Nanobody designs against L-rhamnose mutarotase from Lentisphaerota

Target sequence: MIRKAFYMEIQPGRIAEYTRVHNPIPEELAAIIKRHGVHNYSIFHHPGTNAMFGYMEIESEEEFAKIGSYECCHKWWKQMTENLVCAAPGADKAKEEEMNEVFHLD

Starting nanobody, numbered sequentially along the chain: QVQLVESGGGLVQAGGSLRLSCAASGRNSSKLYIGWFRQAPGKEREIVGAIMHLWGYIYYADSVRGRVTISRDYAQNTVYLQMNSLKPEDTAVYYCAAKGDGGYFDPTDENDYDYWGQGTQVTVSS

This is the structural model for those sequences.
């Protein structure tokens, strides 16, 4: 499996609502993510900076890339712009930055 | 370190189809956000669409939505722009562009892109 990590920023005062809507995420969204080979998906909040870190393991890049074609996912990403920092006003998806792996221990 | 090479441009009749290719190479080139831009004679360069590495998120400009499709071949590290129902107004030089290491950006802002290809001419005859 391929390990992936990414960075986001939570808007001040939004972590409680973000947490609420993710526990659980919509069933259709969860099914799409699992269907395309995503495993061990967690999102972590660093309270001191409001940094947010996503971690997941994927079966393949090709299947992972299919998730972006779903309307369900686009609606969810648009909704999350209310909680997460965006690169520009009116964005349809919040800022996400892929991180590089610098260490791994089995 | 990133190089982008466009191909697939040419002359096509109105109503026809054309597929452009953007071959990417260099360090971490499989993680690049790839955008397609075009510049018609006498006009400003404009976004056509973009594909991100994370989730395969794809942005399309409203002017081409429904007529174009962006896809990526991970084995060949190549991004495609499939254009259908071509019109004379689609005549332009088409550029492939990439955002460097990580980070989200405004896909419509050409200043957010770090690497650019040389461009490929598309001409749609009436």

All structures and binding outcomes here come from computation, not measurement.

Round 1. Against the target, the Thr108Arg form is predicted to perform better than the starting design. Thr108, in the binder's CDR3, has no stable contact, whereas the longer arginine hydrogen bonds to the backbone of Pro89 in a target loop. That added reach may explain the gain, although the binder's framework Tyr74 loses contact with target Glu61. This variant becomes the reference.

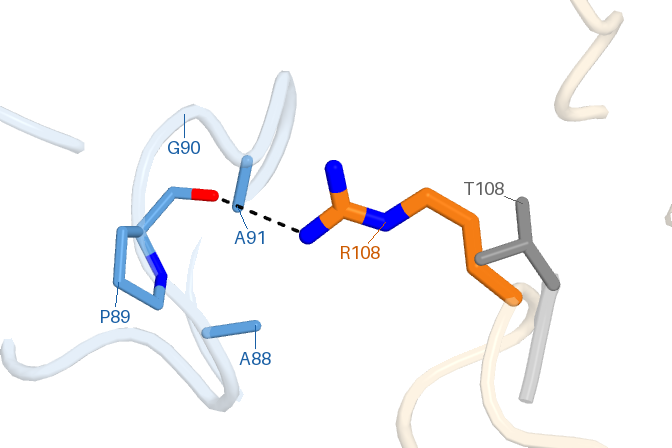
Thr108Arg beside target Ala88, Pro89, Gly90 and Ala91, with the old side chain gray, the new one orange and target residues blue. Throughout, dashed lines are the polar contacts of just the one model drawn; only those that persist from model to model count as bonds in the text.

Round 2. When introduced together, Leu54Arg and Gly103Lys impair predicted binding. Leu54, in CDR2, lies against target Phe6, Phe64, Glu96 and Glu98. Arginine forms salt bridges with both glutamates but leaves Phe6, while Lys103 in CDR3 only grazes target Glu96 and Glu97. The binder also loses the hydrogen bond from His53 to target Lys4 and the contact of Trp55 with Phe6. These losses may outweigh the charge pairing, but neither substitution can be blamed alone. Both are dropped.

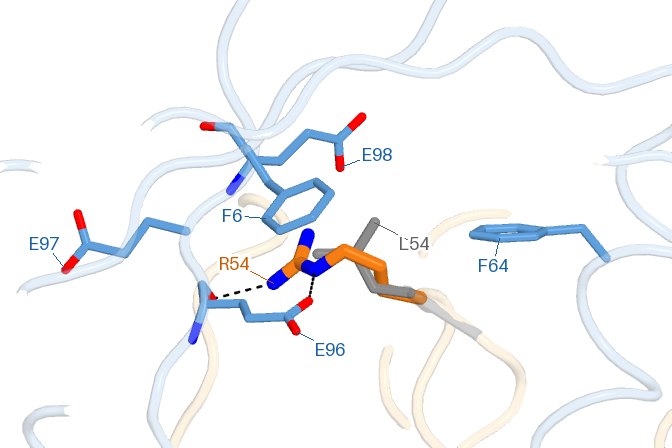
Leu54Arg with target Phe6, Phe64, Glu96, Glu97 and Glu98.

Round 3. According to the prediction, the Tyr33Asn and Ile58Leu variant binds far better than the reference. Tyr33, in CDR1, only brushes target Glu96 and Glu98, and asparagine makes no lasting contact. In CDR2, Ile58 skims target Gly68 and His74, whereas leucine, branched farther from the backbone, settles against Ser69. Binder Tyr74 regains target Glu61, although binder Asp73 now sits near the like charge of Glu62. These modest changes do not readily explain so large a gain or show which substitution supplies it. Both enter the reference.

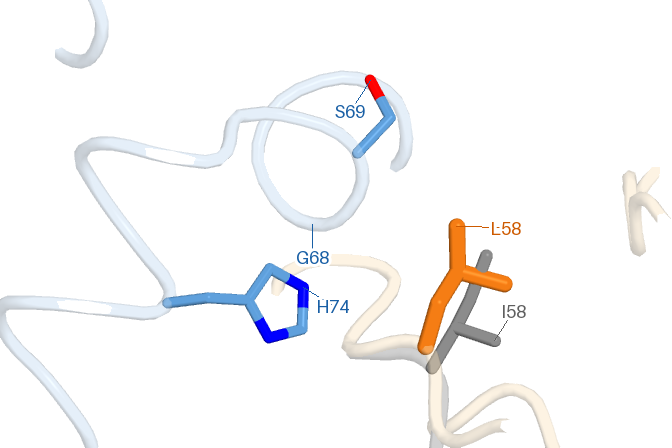
Ile58Leu with target Gly68, Ser69 and His74.

Round 4. When you put Leu58Ile and Tyr104Asp into the binder, predicted affinity holds about level. Position 58 gives up its contact with target Ser69. In CDR3, Tyr104 rests against target Lys95, and aspartate turns this into a salt bridge, though it lies near the negative Glu97. Binder Arg108 adds a hydrogen bond to the backbone of target Gly90. The substitutions may offset each other or may each matter little. The reference is unchanged.

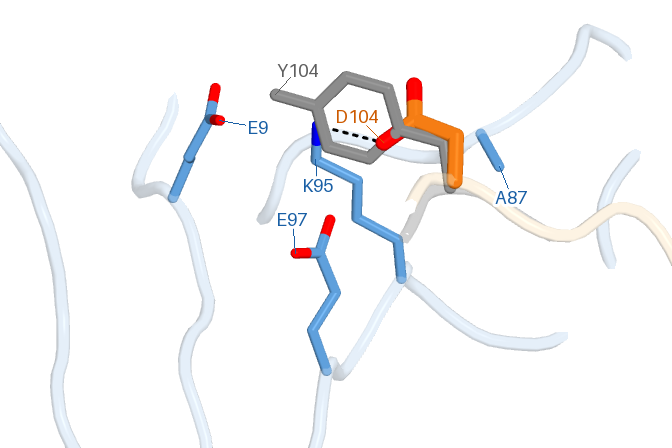
Tyr104Asp with target Glu9, Ala87, Lys95 and Glu97.

Round 5. In the Asp106Tyr variant, modelled recognition of the target is essentially unchanged. Both side chains at this CDR3 position lie against target Ala88, so the aromatic ring finds no new partner. Binder Arg108 trades its hydrogen bond to target Pro89 for a salt bridge with Asp92, apparently an even exchange. Asp106 stays.

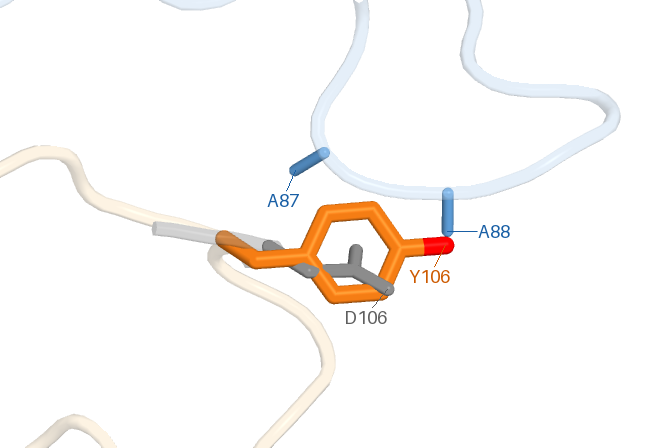
Asp106Tyr with target Ala87 and Ala88.

Round 6. Against the target, the Trp55Val form is predicted to perform far worse than the reference. Trp55, in CDR2, nestles among target Phe6, Tyr41, Met56, Phe64, Ile67 and Trp77. It also hydrogen bonds to Glu96, and its backbone pairs with that of Gly68. With valine, the binder cannot be placed reliably on the target. A small branched side chain probably leaves much of this hydrophobic pocket empty. Trp55 is kept.

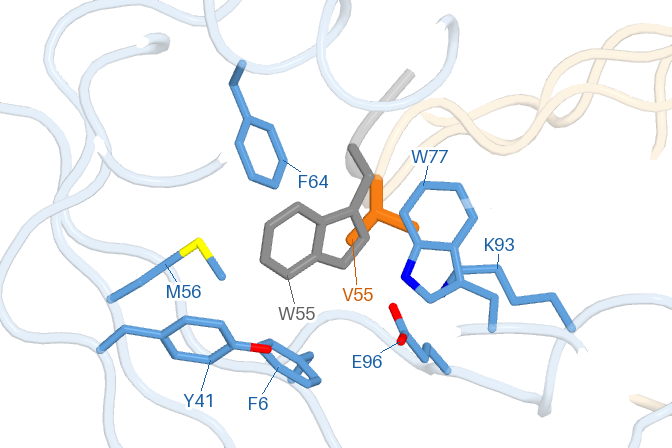
Trp55Val with target Phe6, Tyr41, Met56, Phe64, Trp77, Lys93 and Glu96.

Round 7. When introduced into this binder, Gly56His severely impairs predicted binding. Gly56, in CDR2, sits lightly against target Phe64, Ala65, Gly68 and Ser69. Histidine touches Ala65 and hydrogen bonds to its backbone. Elsewhere, binder Tyr104 gains a hydrogen bond to the backbone of target Ala87, and Tyr74 loses Glu61. The contacts do not account for a drop this large. The loop may need glycine's small size or backbone freedom to fit against the target's helical surface. The reference keeps Gly56.

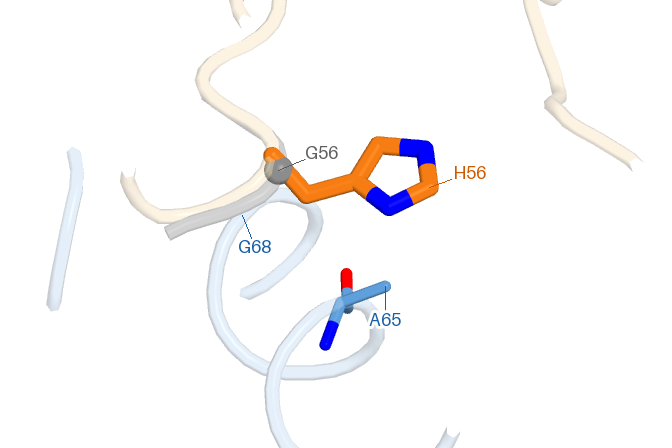
Gly56His with target Ala65 and Gly68.

Round 8. According to the prediction, the Leu54Lys variant binds worse than the reference. Leucine here rests against target Glu96 and Glu98, while lysine reaches Phe6 and Phe64 and forms a salt bridge with Glu96. As in round 2, binder His53 loses its hydrogen bond to target Lys4, and Trp55 loses Phe6. A long, positive side chain at 54 therefore seems to unsettle its neighbors, despite the attractive acids nearby. Leu54 remains.

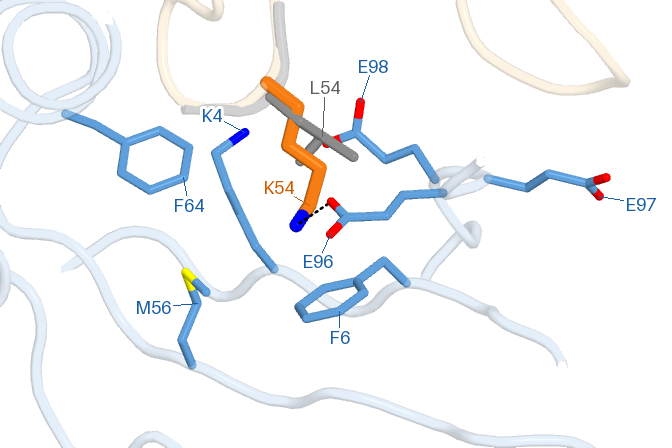
Leu54Lys with target Lys4, Phe6, Met56, Phe64 and Glu96 to Glu98.

Round 9. When you put Trp55Met into the binder, predicted affinity falls steeply. Methionine retains contact with target Tyr41, Met56, Phe64, Ile67 and Trp77, along with the backbone hydrogen bond to Gly68. It misses Phe6 and the hydrogen bond to Glu96. Together with the valine result, this suggests that hydrophobicity is not enough, and that the pocket favors the broad, rigid indole with its hydrogen bond donor. The substitution is dropped.

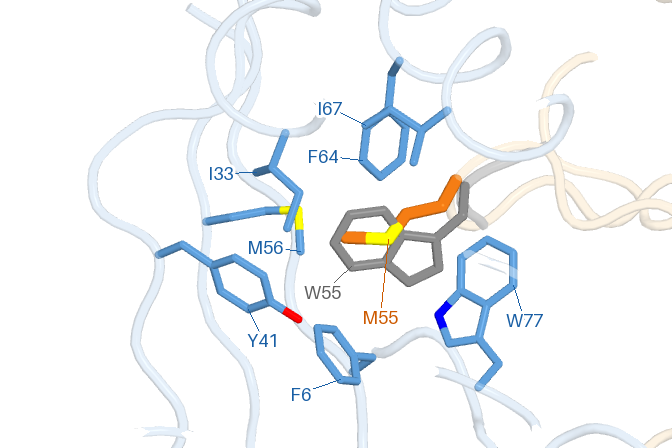
Trp55Met with target Phe6, Ile33, Tyr41, Met56, Phe64, Ile67 and Trp77.

Round 10. In the Arg108Thr variant, computed recognition of the target is about the same as in the reference. Threonine gives up the hydrogen bond to target Pro89. Binder Tyr104 shifts from target Lys95 to Lys93, and Trp55 loses its hydrogen bond to Glu96. The contacts do not explain why this costs so little, but the benefit of arginine in round 1 seems to depend on the rest of the binder. The reference retains Arg108.

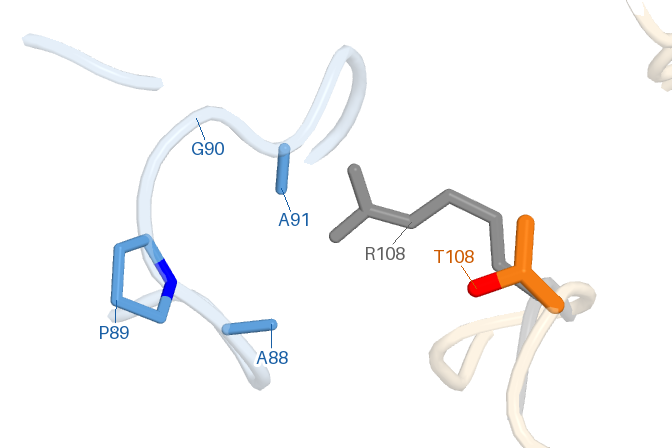
Arg108Thr with target Ala88, Pro89, Gly90 and Ala91.

Round 11. Against the target, the form carrying Gly56Tyr and Tyr57Arg is predicted to perform far worse than the reference. No dependable binding arrangement emerges. In the reference, Tyr57 of CDR2 lies against target His74, Trp77 and Lys93, so the pair removes an aromatic contact while adding bulk at 56. Round 7 makes the loss of glycine a plausible cause, but the effects are not separated here. Neither substitution is kept.

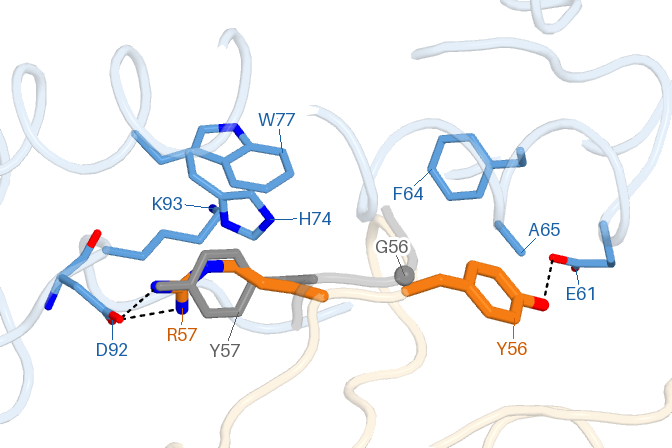
Gly56Tyr and Tyr57Arg with target Glu61, Phe64, Ala65, His74, Trp77, Asp92 and Lys93.

Round 12. When introduced into this binder, Gly56Trp greatly impairs predicted binding. The binder's placement becomes uncertain, so no new contacts can be assigned. Glycine lies close to target Phe64, Ala65, Gly68 and Ser69, and an indole there probably crowds the surface or distorts the loop carrying binder Trp55. Gly56 stays.

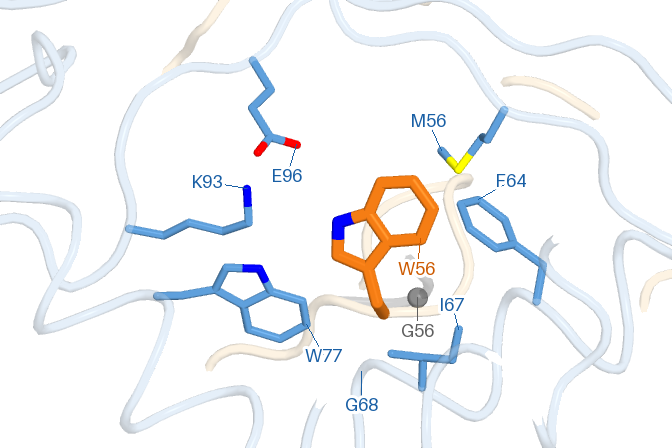
Gly56Trp, laid onto the earlier design's pose, with target Met56, Phe64, Ile67, Gly68, Trp77, Lys93 and Glu96.

Round 13. According to the prediction, the Tyr57Arg variant binds worse than the reference. Arginine keeps tyrosine's contacts with target Trp77 and Lys93, loses His74 and forms a salt bridge with Glu96. Binder Met52 gains contact with Lys93, but Trp55 loses both Phe6 and its hydrogen bond to Glu96. Arginine may be competing with the tryptophan for that glutamate. The drop is smaller than in round 11, suggesting that Gly56Tyr adds to the damage there. Tyr57 is retained.

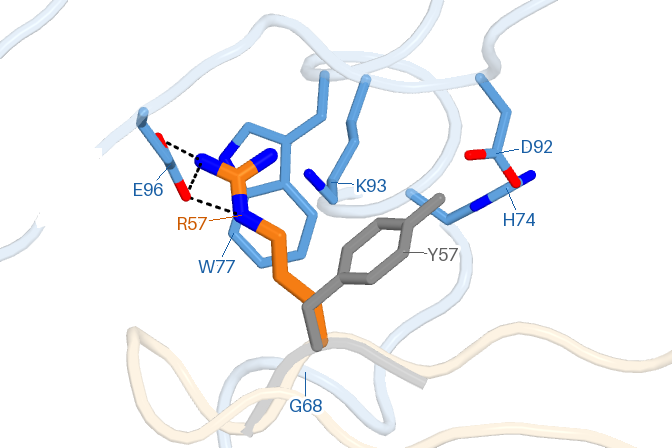
Tyr57Arg with target Gly68, His74, Trp77, Asp92, Lys93 and Glu96.

Round 14. When you put Gly56Arg and Gly103Tyr into the binder, predicted affinity falls sharply. Both glycines touch the target only lightly, Gly103 at Glu97, yet replacing them leaves no credible model of the complex. The result fits the intolerance of larger residues at 56, though a contribution from Tyr103 cannot be excluded. Both substitutions are dropped.

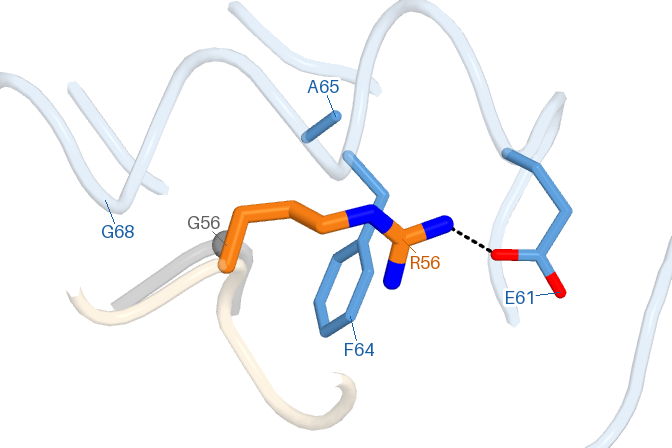
Gly56Arg with target Glu61, Phe64, Ala65 and Gly68.

Round 15. In the variant with Gly103Arg and Arg108Ser, modelled recognition of the target stays roughly level. Arg103 makes fuller contact with target Glu97 than glycine does, without forming a salt bridge. Ser108 loses the hydrogen bond to target Pro89. Since removing Arg108 also costs little in round 10, both substitutions may simply be tolerated. The reference stands.

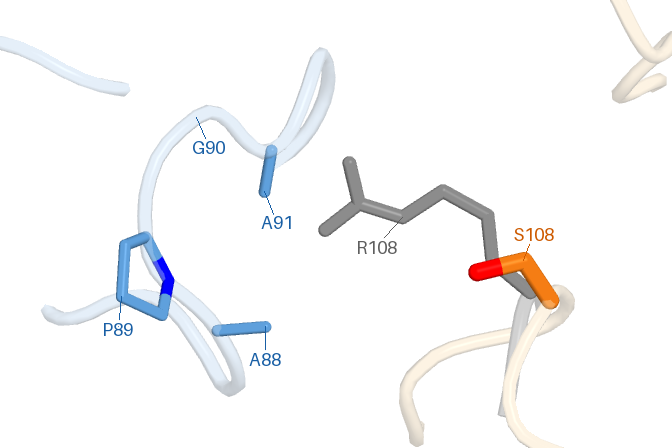
Arg108Ser with target Ala88, Pro89, Gly90 and Ala91.

Round 16. Against the target, the Tyr104Asp form is predicted to perform better than the reference. Aspartate replaces tyrosine's contact with target Lys95 by a salt bridge and also touches Ala87, while binder Arg108 gains a hydrogen bond to the backbone of Gly90. These gains appear to outweigh the nearby like charge of target Glu97. Round 4 differs only in having Ile58, which suggests that isoleucine cancels the benefit there. Asp104 joins the reference.

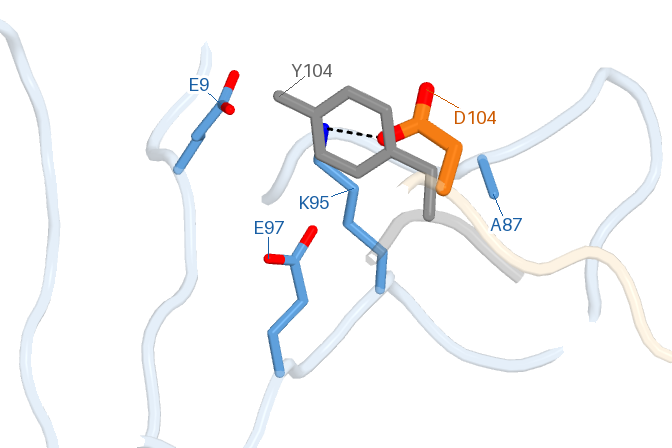
Tyr104Asp with target Glu9, Ala87, Lys95 and Glu97.

Round 17. When introduced together, Leu58Ile and Asp104Tyr impair predicted binding. Isoleucine loses target Ser69 and only skims Gly68 and His74. Tyr104 rests against target Lys93 and makes a backbone hydrogen bond with Glu96, but the Lys95 salt bridge is gone. Binder Leu54 also loses target Glu96, and Arg108 loses Gly90. The decline agrees with rounds 4 and 16 in favoring Leu58 and Asp104, and both are kept.

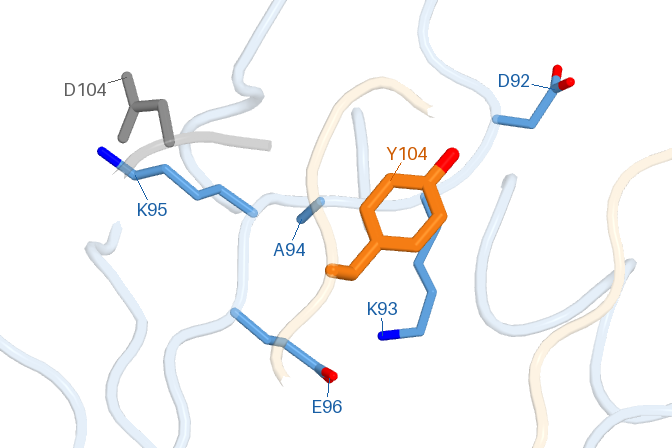
Asp104Tyr, with the old binder laid onto the new pose, beside target Asp92, Lys93, Ala94, Lys95 and Glu96.

The best design overall is that of round 16, carrying Tyr33Asn, Ile58Leu, Tyr104Asp and Thr108Arg. Its interface is modelled with confidence, and it is predicted to bind far better than the starting nanobody.

Final sequence: QVQLVESGGGLVQAGGSLRLSCAASGRNSSKLNIGWFRQAPGKEREIVGAIMHLWGYLYYADSVRGRVTISRDYAQNTVYLQMNSLKPEDTAVYYCAAKGDGGDFDPRDENDYDYWGQGTQVTVSS

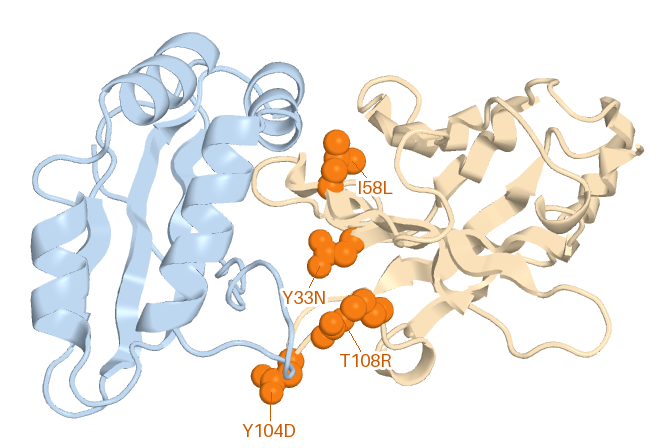
The whole final complex, with the target pale blue, the binder pale orange and side chains that differ from the start as orange spheres.

The predictions favor a binder anchored by CDR2. Tryptophan at 55 fills the target pocket of Phe6, Tyr41, Met56, Phe64, Ile67 and Trp77 and hydrogen bonds to Glu96, while glycine at 56 probably lets the loop fit closely. Around them, the models favor leucine at 54, tyrosine at 57 against target His74, Trp77 and Lys93, and leucine over isoleucine at 58 beside target Ser69. Binder His53 hydrogen bonds to target Lys4 and Glu98, and Tyr74 meets Glu61 and Glu62, but neither is varied. Asn33 comes with the large gain of round 3, though its own contribution is unknown.

In CDR3, the predictions favor aspartate at 104 to pair with target Lys95. Arginine at 108 reaches the backbone of target Pro89 and Gly90 but helps only in some backgrounds, and positions 103 and 106 show some tolerance. The changes to avoid are smaller side chains at 55, bulky ones at 56, and positive ones at 54 or 57, where a new salt bridge to the target's glutamates comes with lost contacts around Trp55 and weaker predicted binding.